# Varying a minibinder against a bacterial Hsp20 protein

The target was a bacterial protein of the Hsp20/alpha crystallin family of small heat shock proteins. Its binding site comprised an exposed β-strand edge and the neighboring, largely nonpolar surface.

Target sequence: MAKNLFKVAPDTVAYADGKTHKLIVEFAIPGAPTETIDVKILGDSIHLKAPAKNIEYVAVLALTWPVKPDKGEATYEHGLLRIEVPFKDPMEDAVKVVVKTGAVETKPKISTTGVAPPAVERSNDKAVAGKAV

Starting 90-residue binder: DEPFTFAAFQFFPLDDGTTAYTIFHVDGEAGRVYVYKGRARSPRQLRAVHRMIRRSRRLQRRLGRRDPRRYNREFRRLLRRFQREMERLQ

Here is the predicted structure of the unmutated complex.
């Protein structure tokens, strides 16, 4: 296994299929053996490494709309890697809150956790001098 | 059913320590994908690429799928701002 293979950006097409509500990504990676193809899908990105004989195909694709990584599918034929992954619906993770009429007061527990720095909501984006906020 | 408008950002690290990038602007209203290619030649330029991604994600969250024409207009404005930043950092 050679270190520092010459890295190649694969030709890439990215689009949406509105009928199926999926992101479609196609990477042209001719010469990469199927067993070397490493595709990782996160909620907001797709990562490809595919070593071939003298080169390594590498791609990172950052997405503005989240996807469902566990529903991603990949097929590879004739040097074309095709990835299909459904877009995530924003309300999909919504939780209905039960409204109570004064019978029980439940205080939230403060878990512990100075462990992780709190997610300071950088809602202010002041470093951007914000038109966006 | 509905036209879907979003953006995607591809990165490609090069052997000389710079990073090539490609921006896909998928305009579901026009039925087109606009492709913008460039290179970040410094850490400052790479940070500007990351800022563009964050701004694009925030724009997407704000407008969602409901106003693709406004998303496209605003994204083009973000893209022009990004291009000016990259020129200044050259």
């Amino acid at each position: 296994m050679a270190k520092n293979l010459f890295k190649v950006a694969p030709d890439t097409v990215a689009y949406a299929d509105g009928k199926t509500h999926k992101l479609i990504v196609e990477f042209a990676i001719p010469g990469a053996p199927t067993e070397t193809i490493d595709v990782k899908i996160l909620g907001d990105s797709i990562h490809l490494k595919a070593p071939a004989k003298n080169i390594e195909y590498v791609a990172v694709l950052a997405l503005t709309w989240p996807v469902k990584p566990d529903k991603g599918e990949a097929t590879y034929e004739h040097g074309l890697l095709r990835i299909e992954v459904p877009f995530k619906d924003p309300m999909e993770d919504a939780v209905k809150v039960v409204v109570k009429t004064g019978a029980v007061e439940t205080k939230p527990k403060i878990s512990t956790t100075g462990v992780a720095p709190p997610a300071v909501e950088r809602s202010n984006d002041k470093a951007v001098a914000g038109k966006a906020v | 059913d509905e036209p879907f408008t979003f953006a995607a950002f591809q990165f490609f690290p090069l052997d000389d320590g710079t990073t090539a990038y490609t921006i896909f602007h998928v305009d579901g209203e026009a039925g087109r994908v606009y492709v913008y290619k460039g290179r970040a030649r410094s850490p400052r330029q790479l940070r500007a690429v990351h800022r563009m991604i964050r701004r694009s994600r925030r724009l997407q969250r704000r407008l969602g799928r409901r106003d693709p024409r406004r998303y496209n207009r605003e994204f083009r404005r973000l893209l022009r701002r990004f291009q000016r930043e990259m020129e200044r950092l050259q």

All structures and binding outcomes here were computer predictions, not measurements. Each candidate was compared with its parent sequence, the best design up to that point. Target residues are labelled as such; all others belong to the binder.

## Ala7Gly, Arg57Ser and Arg58Asn

Ala7, in the first strand, hydrogen-bonded through its backbone to target Thr64. In the first helix, Arg57 formed a salt bridge with target Asp44, while Arg58 had no consistent partner. Changing them to glycine, serine and asparagine, respectively, was computed to be highly unfavorable. No reliable binding position emerged, perhaps owing to a more flexible strand or the missing salt bridge.

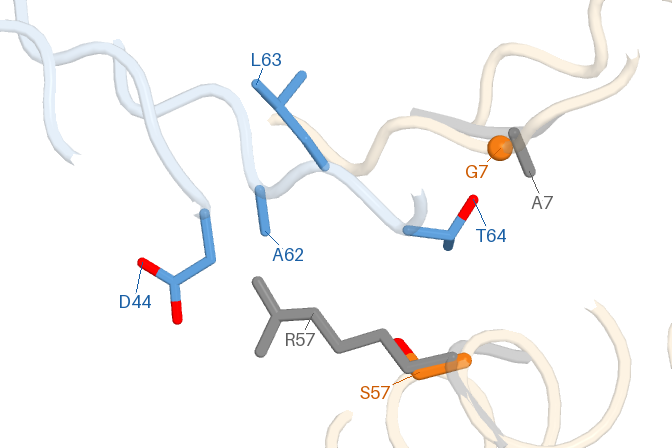
Arg57Ser and Ala7Gly near target Asp44 and Thr64, with old side chains gray, new ones orange and target residues blue. Each close-up shows one of several predicted models, with close polar atoms joined by dashes; the description keeps to bonds found in a majority of the models.

## Phe6Tyr

Phe6, in the first strand, nestled against target Tyr15, Leu23 and Phe87. The tyrosine candidate scored far below the parent sequence and could not be placed with confidence. Its hydroxyl was probably costly to bury in these nonpolar surroundings.

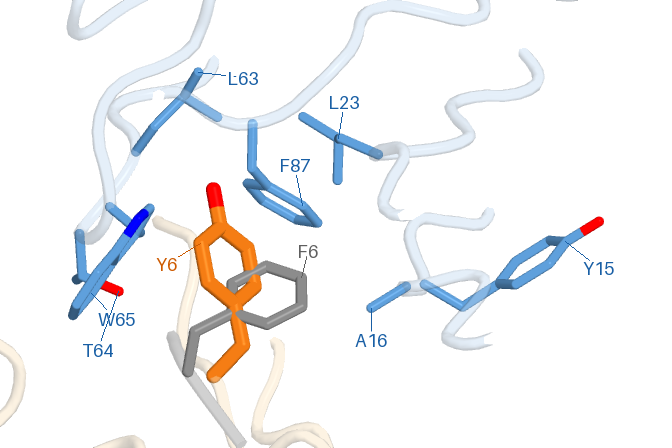
Phe6Tyr among target Tyr15, Leu23 and Phe87.

## Arg65Lys

Loop residue Arg65 rested on target Trp65 and Pro90. Lysine left predicted binding about the same and was not kept. It formed a salt bridge with target Asp89, apparently an even trade for the packing.

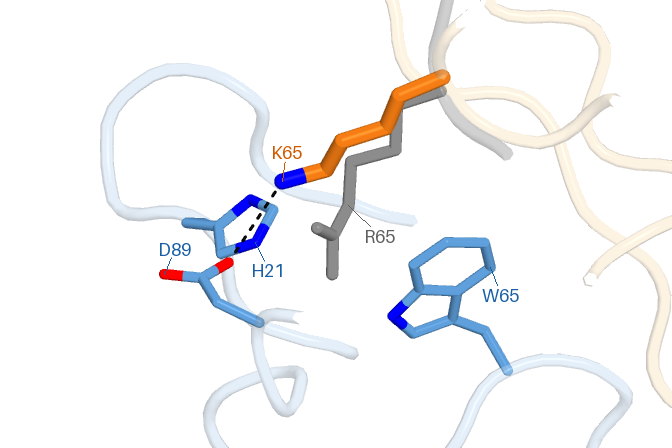
Arg65Lys near target Trp65 and Asp89.

## Phe11Leu

Phe11, in the first strand, touched target Val60 and shared a backbone hydrogen bond with it. With leucine, the modelled interface improved greatly, and the change was carried forward. Only the backbone bond remained, so no new contact explained the gain; a smaller side chain may have let the strands pair more comfortably.

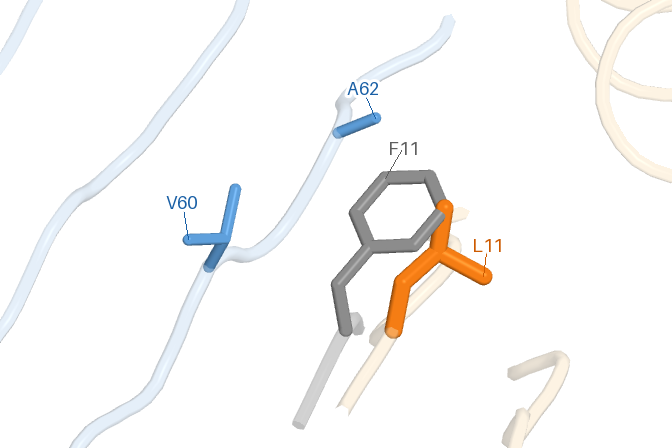
Phe11Leu beside target Val60 and Ala62.

## Phe9Arg, Phe12Leu and Arg57Gln

In the first strand, Phe9 paired with the backbone of target Ala62, and Phe12 covered target Lys7, Val8 and Ala9; helical Arg57 engaged target Asp44. Replacing all three was predicted to impair binding severely. No dependable complex formed, leaving the cause unresolved.

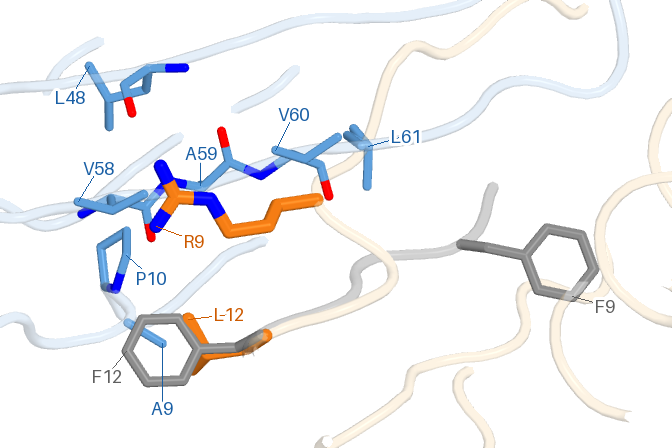
Phe12Leu and Phe9Arg overlaid on the parent's pose, near target Ala9, Val58 and Val60.

## Gln10Tyr

Gln10, in the first strand, hydrogen-bonded to target Thr12. Tyrosine was computed to be strongly unfavorable. It reached instead to target Ala9, Ala59 and the backbone of target Val58, suggesting that the ring was too bulky for glutamine's place.

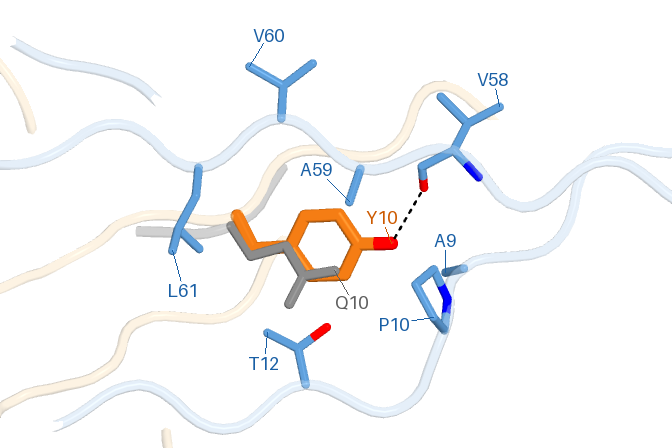
Gln10Tyr among target Ala9, Thr12, Val58 and Ala59.

## Arg57Tyr

Besides its salt bridge, Arg57 hydrogen-bonded to the backbones of target Asp44 and Leu63. The modelled interface deteriorated with tyrosine. The ring retained contact with target Leu63 and Thr64 but lost target Asp44, and Leu11 lost its backbone bond. The charge pair probably helped anchor the helix beside the paired strands.

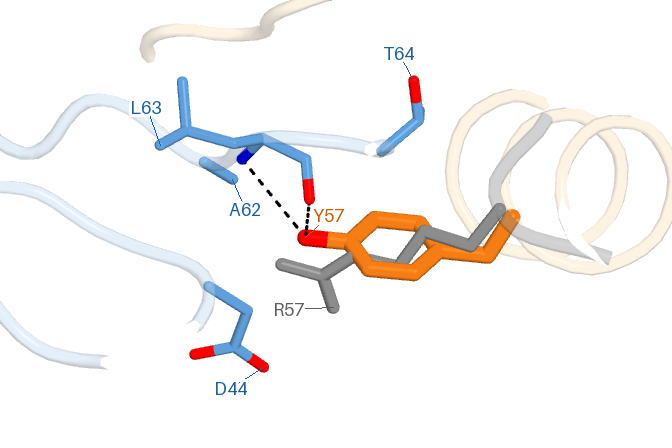
Arg57Tyr near target Asp44, Leu63 and Thr64.

## Phe12Glu

Phe12 lay across target Lys7, Val8 and Ala9. Glutamate here scored far below the parent sequence. It gained a hydrogen bond to the backbone of target Ala9 but left target Lys7. One new bond may not have repaid the cost of stripping water from a charged group.

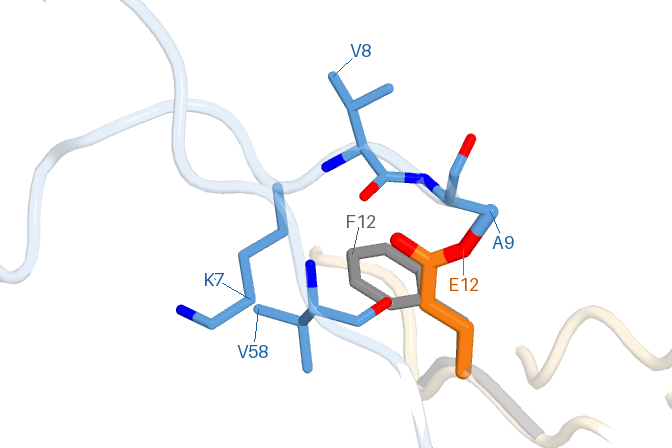
Phe12Glu beside target Lys7, Val8 and Ala9.

## Gln60Asn

Gln60, in the first helix, hydrogen-bonded to target Thr64 and leaned on target Trp65. Shortening it to asparagine was computed to be neutral, and glutamine stayed. The smaller amide preserved both interactions, which likely explained the tie.

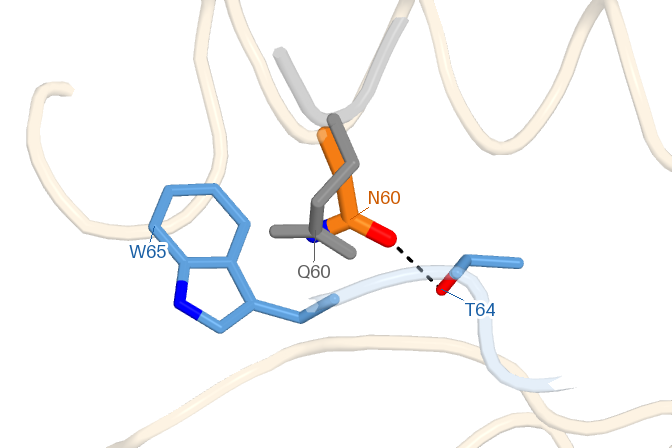
Gln60Asn against target Thr64 and Trp65.

## Ala8Val, Gln10Leu and Gln60Tyr

Ala8, in the first strand, touched target Leu61, while Gln10 and Gln60 hydrogen-bonded to target Thr12 and Thr64, respectively. Together, the changes were predicted to impair binding greatly. Both hydrogen bonds disappeared, the binder shifted, and Phe24 left target Leu61. Val8 met target Leu61 and Leu63 and may have crowded the interface, though its effect was not isolated.

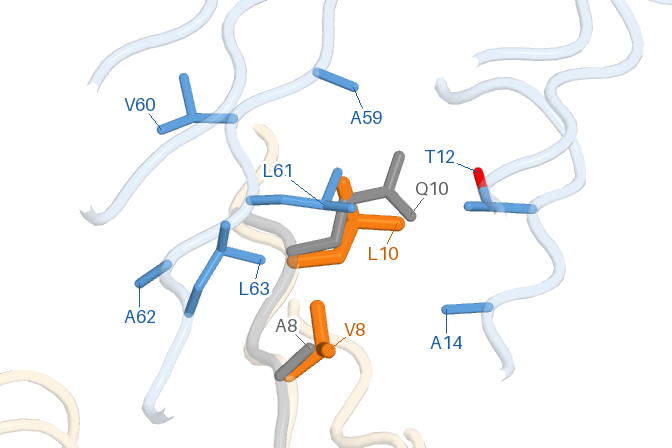
Gln10Leu and Ala8Val near target Thr12, Leu61 and Leu63.

## Phe9Leu, Phe24Ile and Gly64Met

Phe9 contacted target Ala62 and Thr64; Phe24, in the second strand, covered target Thr12, Ala14 and Leu61; and loop residue Gly64 grazed target Trp65. The candidate changing all three scored far below its parent. Its placement was uncertain, with loss of the broad Phe24 ring one possible cause.

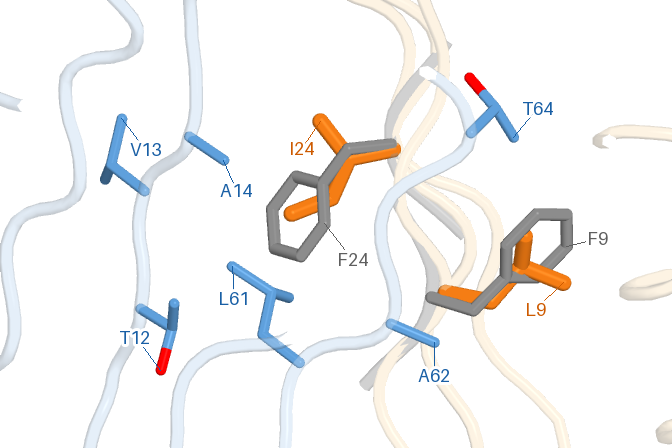
Phe9Leu and Phe24Ile overlaid on the parent's pose, near target Thr12, Ala14, Leu61 and Thr64.

## Ala7Pro

Ala7 paired with target Thr64 through its backbone. Proline was computed to be very unfavorable, yielding no convincing complex. It lacks an amide hydrogen and restricts backbone geometry, so it probably disrupted strand pairing.

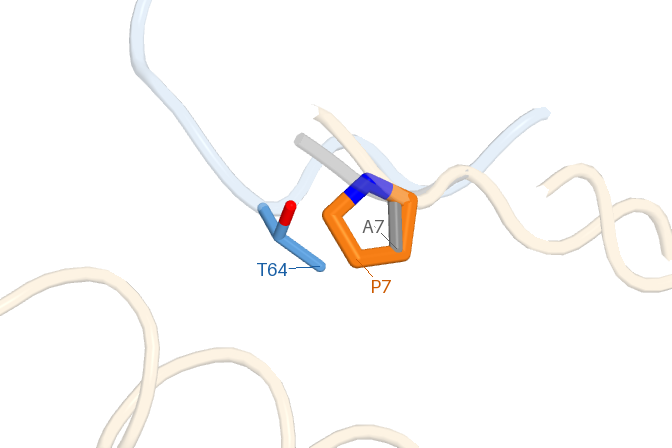
Ala7Pro opposite target Thr64.

## Phe4Ile

In the parent sequence, loop residue Phe4 lay against target Trp65 and Phe87. Isoleucine was predicted to improve binding substantially and was adopted. It contacted target Ala16, Gly18, His21 and Phe87, while Arg65 gained a salt bridge to target Asp89. The compact, branched side chain seemed to fit this patch better.

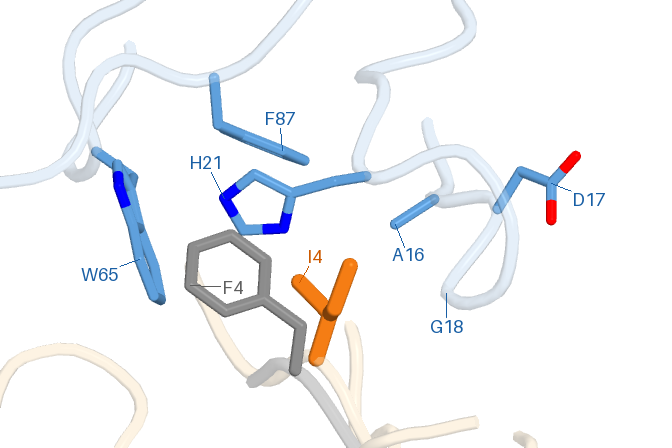
Phe4Ile among target Ala16, Gly18, His21 and Phe87.

## Ala7Ser, Phe12Ser and Glu87Arg

Ala7 bonded to target Thr64, Phe12 covered target Lys7 through Ala9, and Glu87, in the second helix, made no lasting target contact. The modelled interface improved, and all three changes entered the parent sequence. Ser7 preserved the pairing, while Arg87 still lacked a partner. Ser12 touched target Ala9 and hydrogen-bonded to the backbone of target Val58; Glu2 and Gln10 gained bonds to the backbones of target Gly18 and Pro10, respectively. These bonds may have helped, but no single change could be credited.

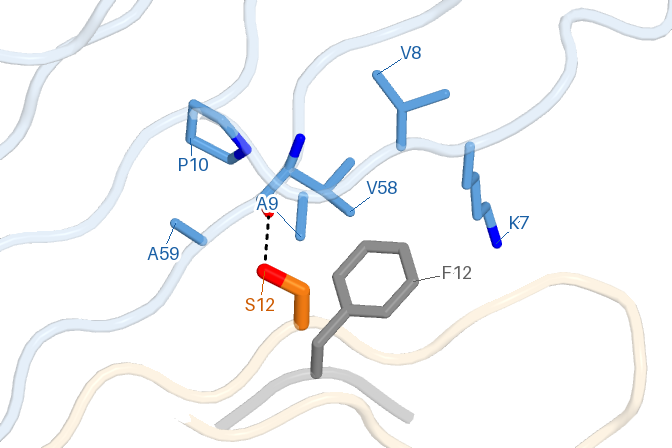
Phe12Ser near target Ala9 and Val58.

## Gly64Glu

Gly64 only brushed target Trp65. Glutamate scored about level with the parent sequence and was not retained. It reached target Pro90 while Glu2 lost its backbone bond, possibly offsetting effects at the interface's rim.

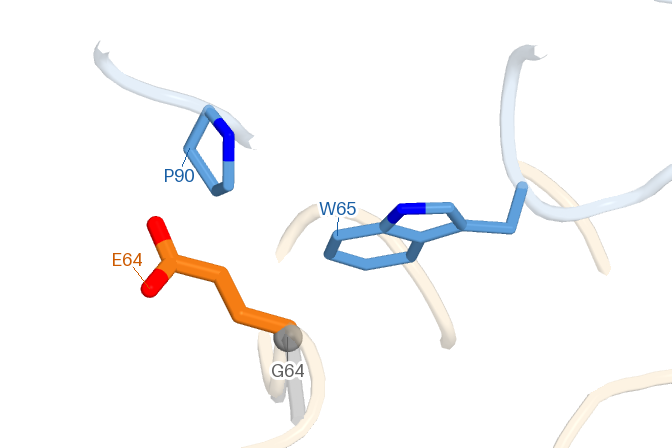
Gly64Glu near target Trp65 and Pro90.

## Gln10Leu

Gln10 now hydrogen-bonded to target Pro10 and Thr12 and touched target Ala59. Predicted binding was essentially unchanged with leucine, so glutamine remained. Leucine settled against target Thr12, Ala59 and Leu61, suggesting that nonpolar packing could stand in for the hydrogen bonds.

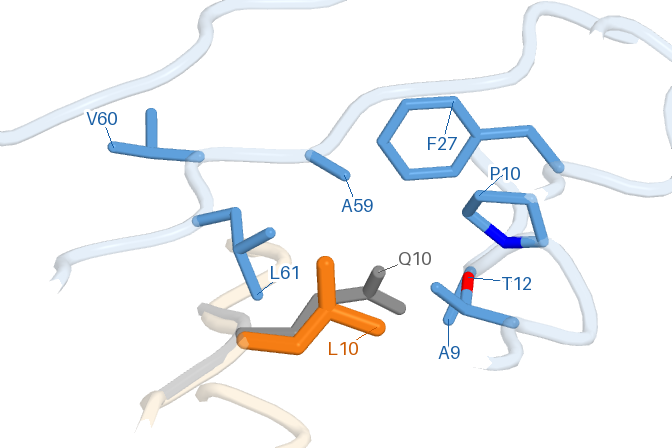
Gln10Leu among target Thr12, Ala59 and Leu61.

## Phe9Val, Leu11Asn and Ala20Leu

Phe9 and Leu11 paired with target Ala62 and Val60, and Ala20, in the second strand, skimmed target Ala9. The combined changes made no appreciable computed difference and were set aside. Both backbone bonds survived, and Leu20 rested on target Ala9. Positions 9 and 11 appeared to contribute mainly through their backbones.

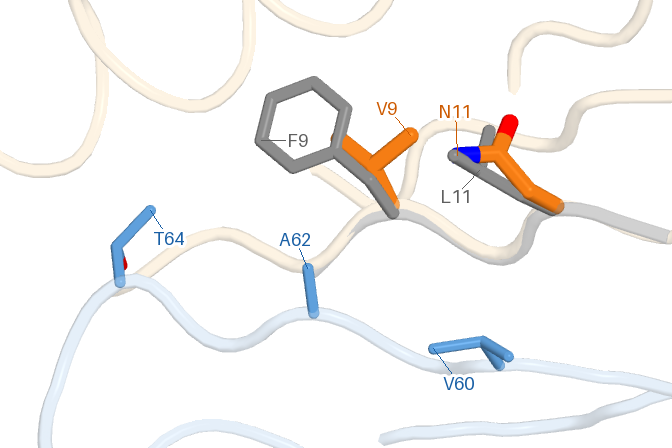
Phe9Val and Leu11Asn opposite target Val60 and Ala62.

## Ala8Arg, Phe24Glu and Gln60Gly

Ala8 and Phe24 both touched target Leu61, with Phe24 also spanning target Thr12 through Ala14; Gln60 engaged target Thr64 and Trp65. With all three replaced, the modelled interface deteriorated sharply. The binder shifted, and although Arg8 still met target Leu61, Glu24 and Gly60 scarcely reached the target. Lost packing and charges on a nonpolar surface plausibly both contributed.

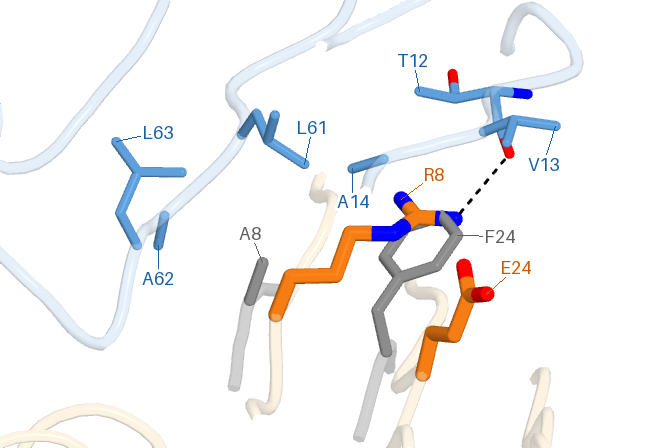
Ala8Arg and Phe24Glu near target Ala14 and Leu61.

## The resulting design

The best design carried Phe4Ile, Ala7Ser, Phe11Leu, Phe12Ser and Glu87Arg. It scored far above the starting binder, with a confidently predicted interface.

Final sequence: DEPITFSAFQLSPLDDGTTAYTIFHVDGEAGRVYVYKGRARSPRQLRAVHRMIRRSRRLQRRLGRRDPRRYNREFRRLLRRFQREMRRLQ

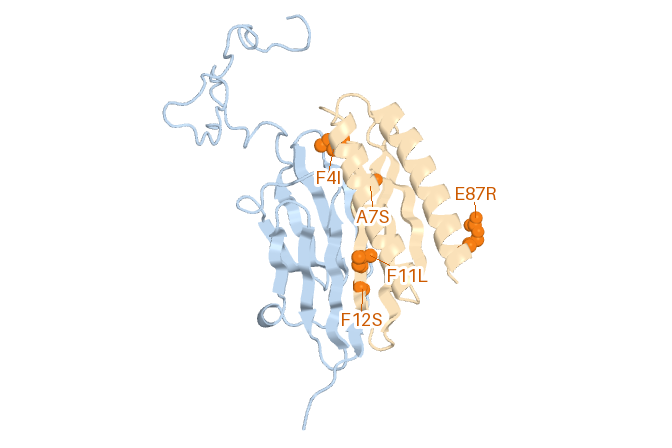
The final complex, with the target pale blue, the binder pale orange and side chains that differ from the start as orange spheres.

## What this target wants from a binder

The predictions favored a binder strand whose positions 7, 9 and 11 paired with the backbone of target Thr64, Ala62 and Val60. Alanine or serine suited position 7, and leucine was preferred to phenylalanine at 11. Around that strand, they favored nonpolar packing by Ile4 and Phe6, and Arg57 opposite target Asp44. Small Ala8 and aromatic Phe24 seemed worth keeping against target Leu61, and serine fitted position 12, although this evidence came from combined changes. Position 10 accepted glutamine or leucine, position 60 either amide, and loop positions 64 and 65 tolerated the changes tried.

The changes to avoid, according to the predictions, were proline at 7, tyrosine at 6, 10 or 57, and glutamate at 12.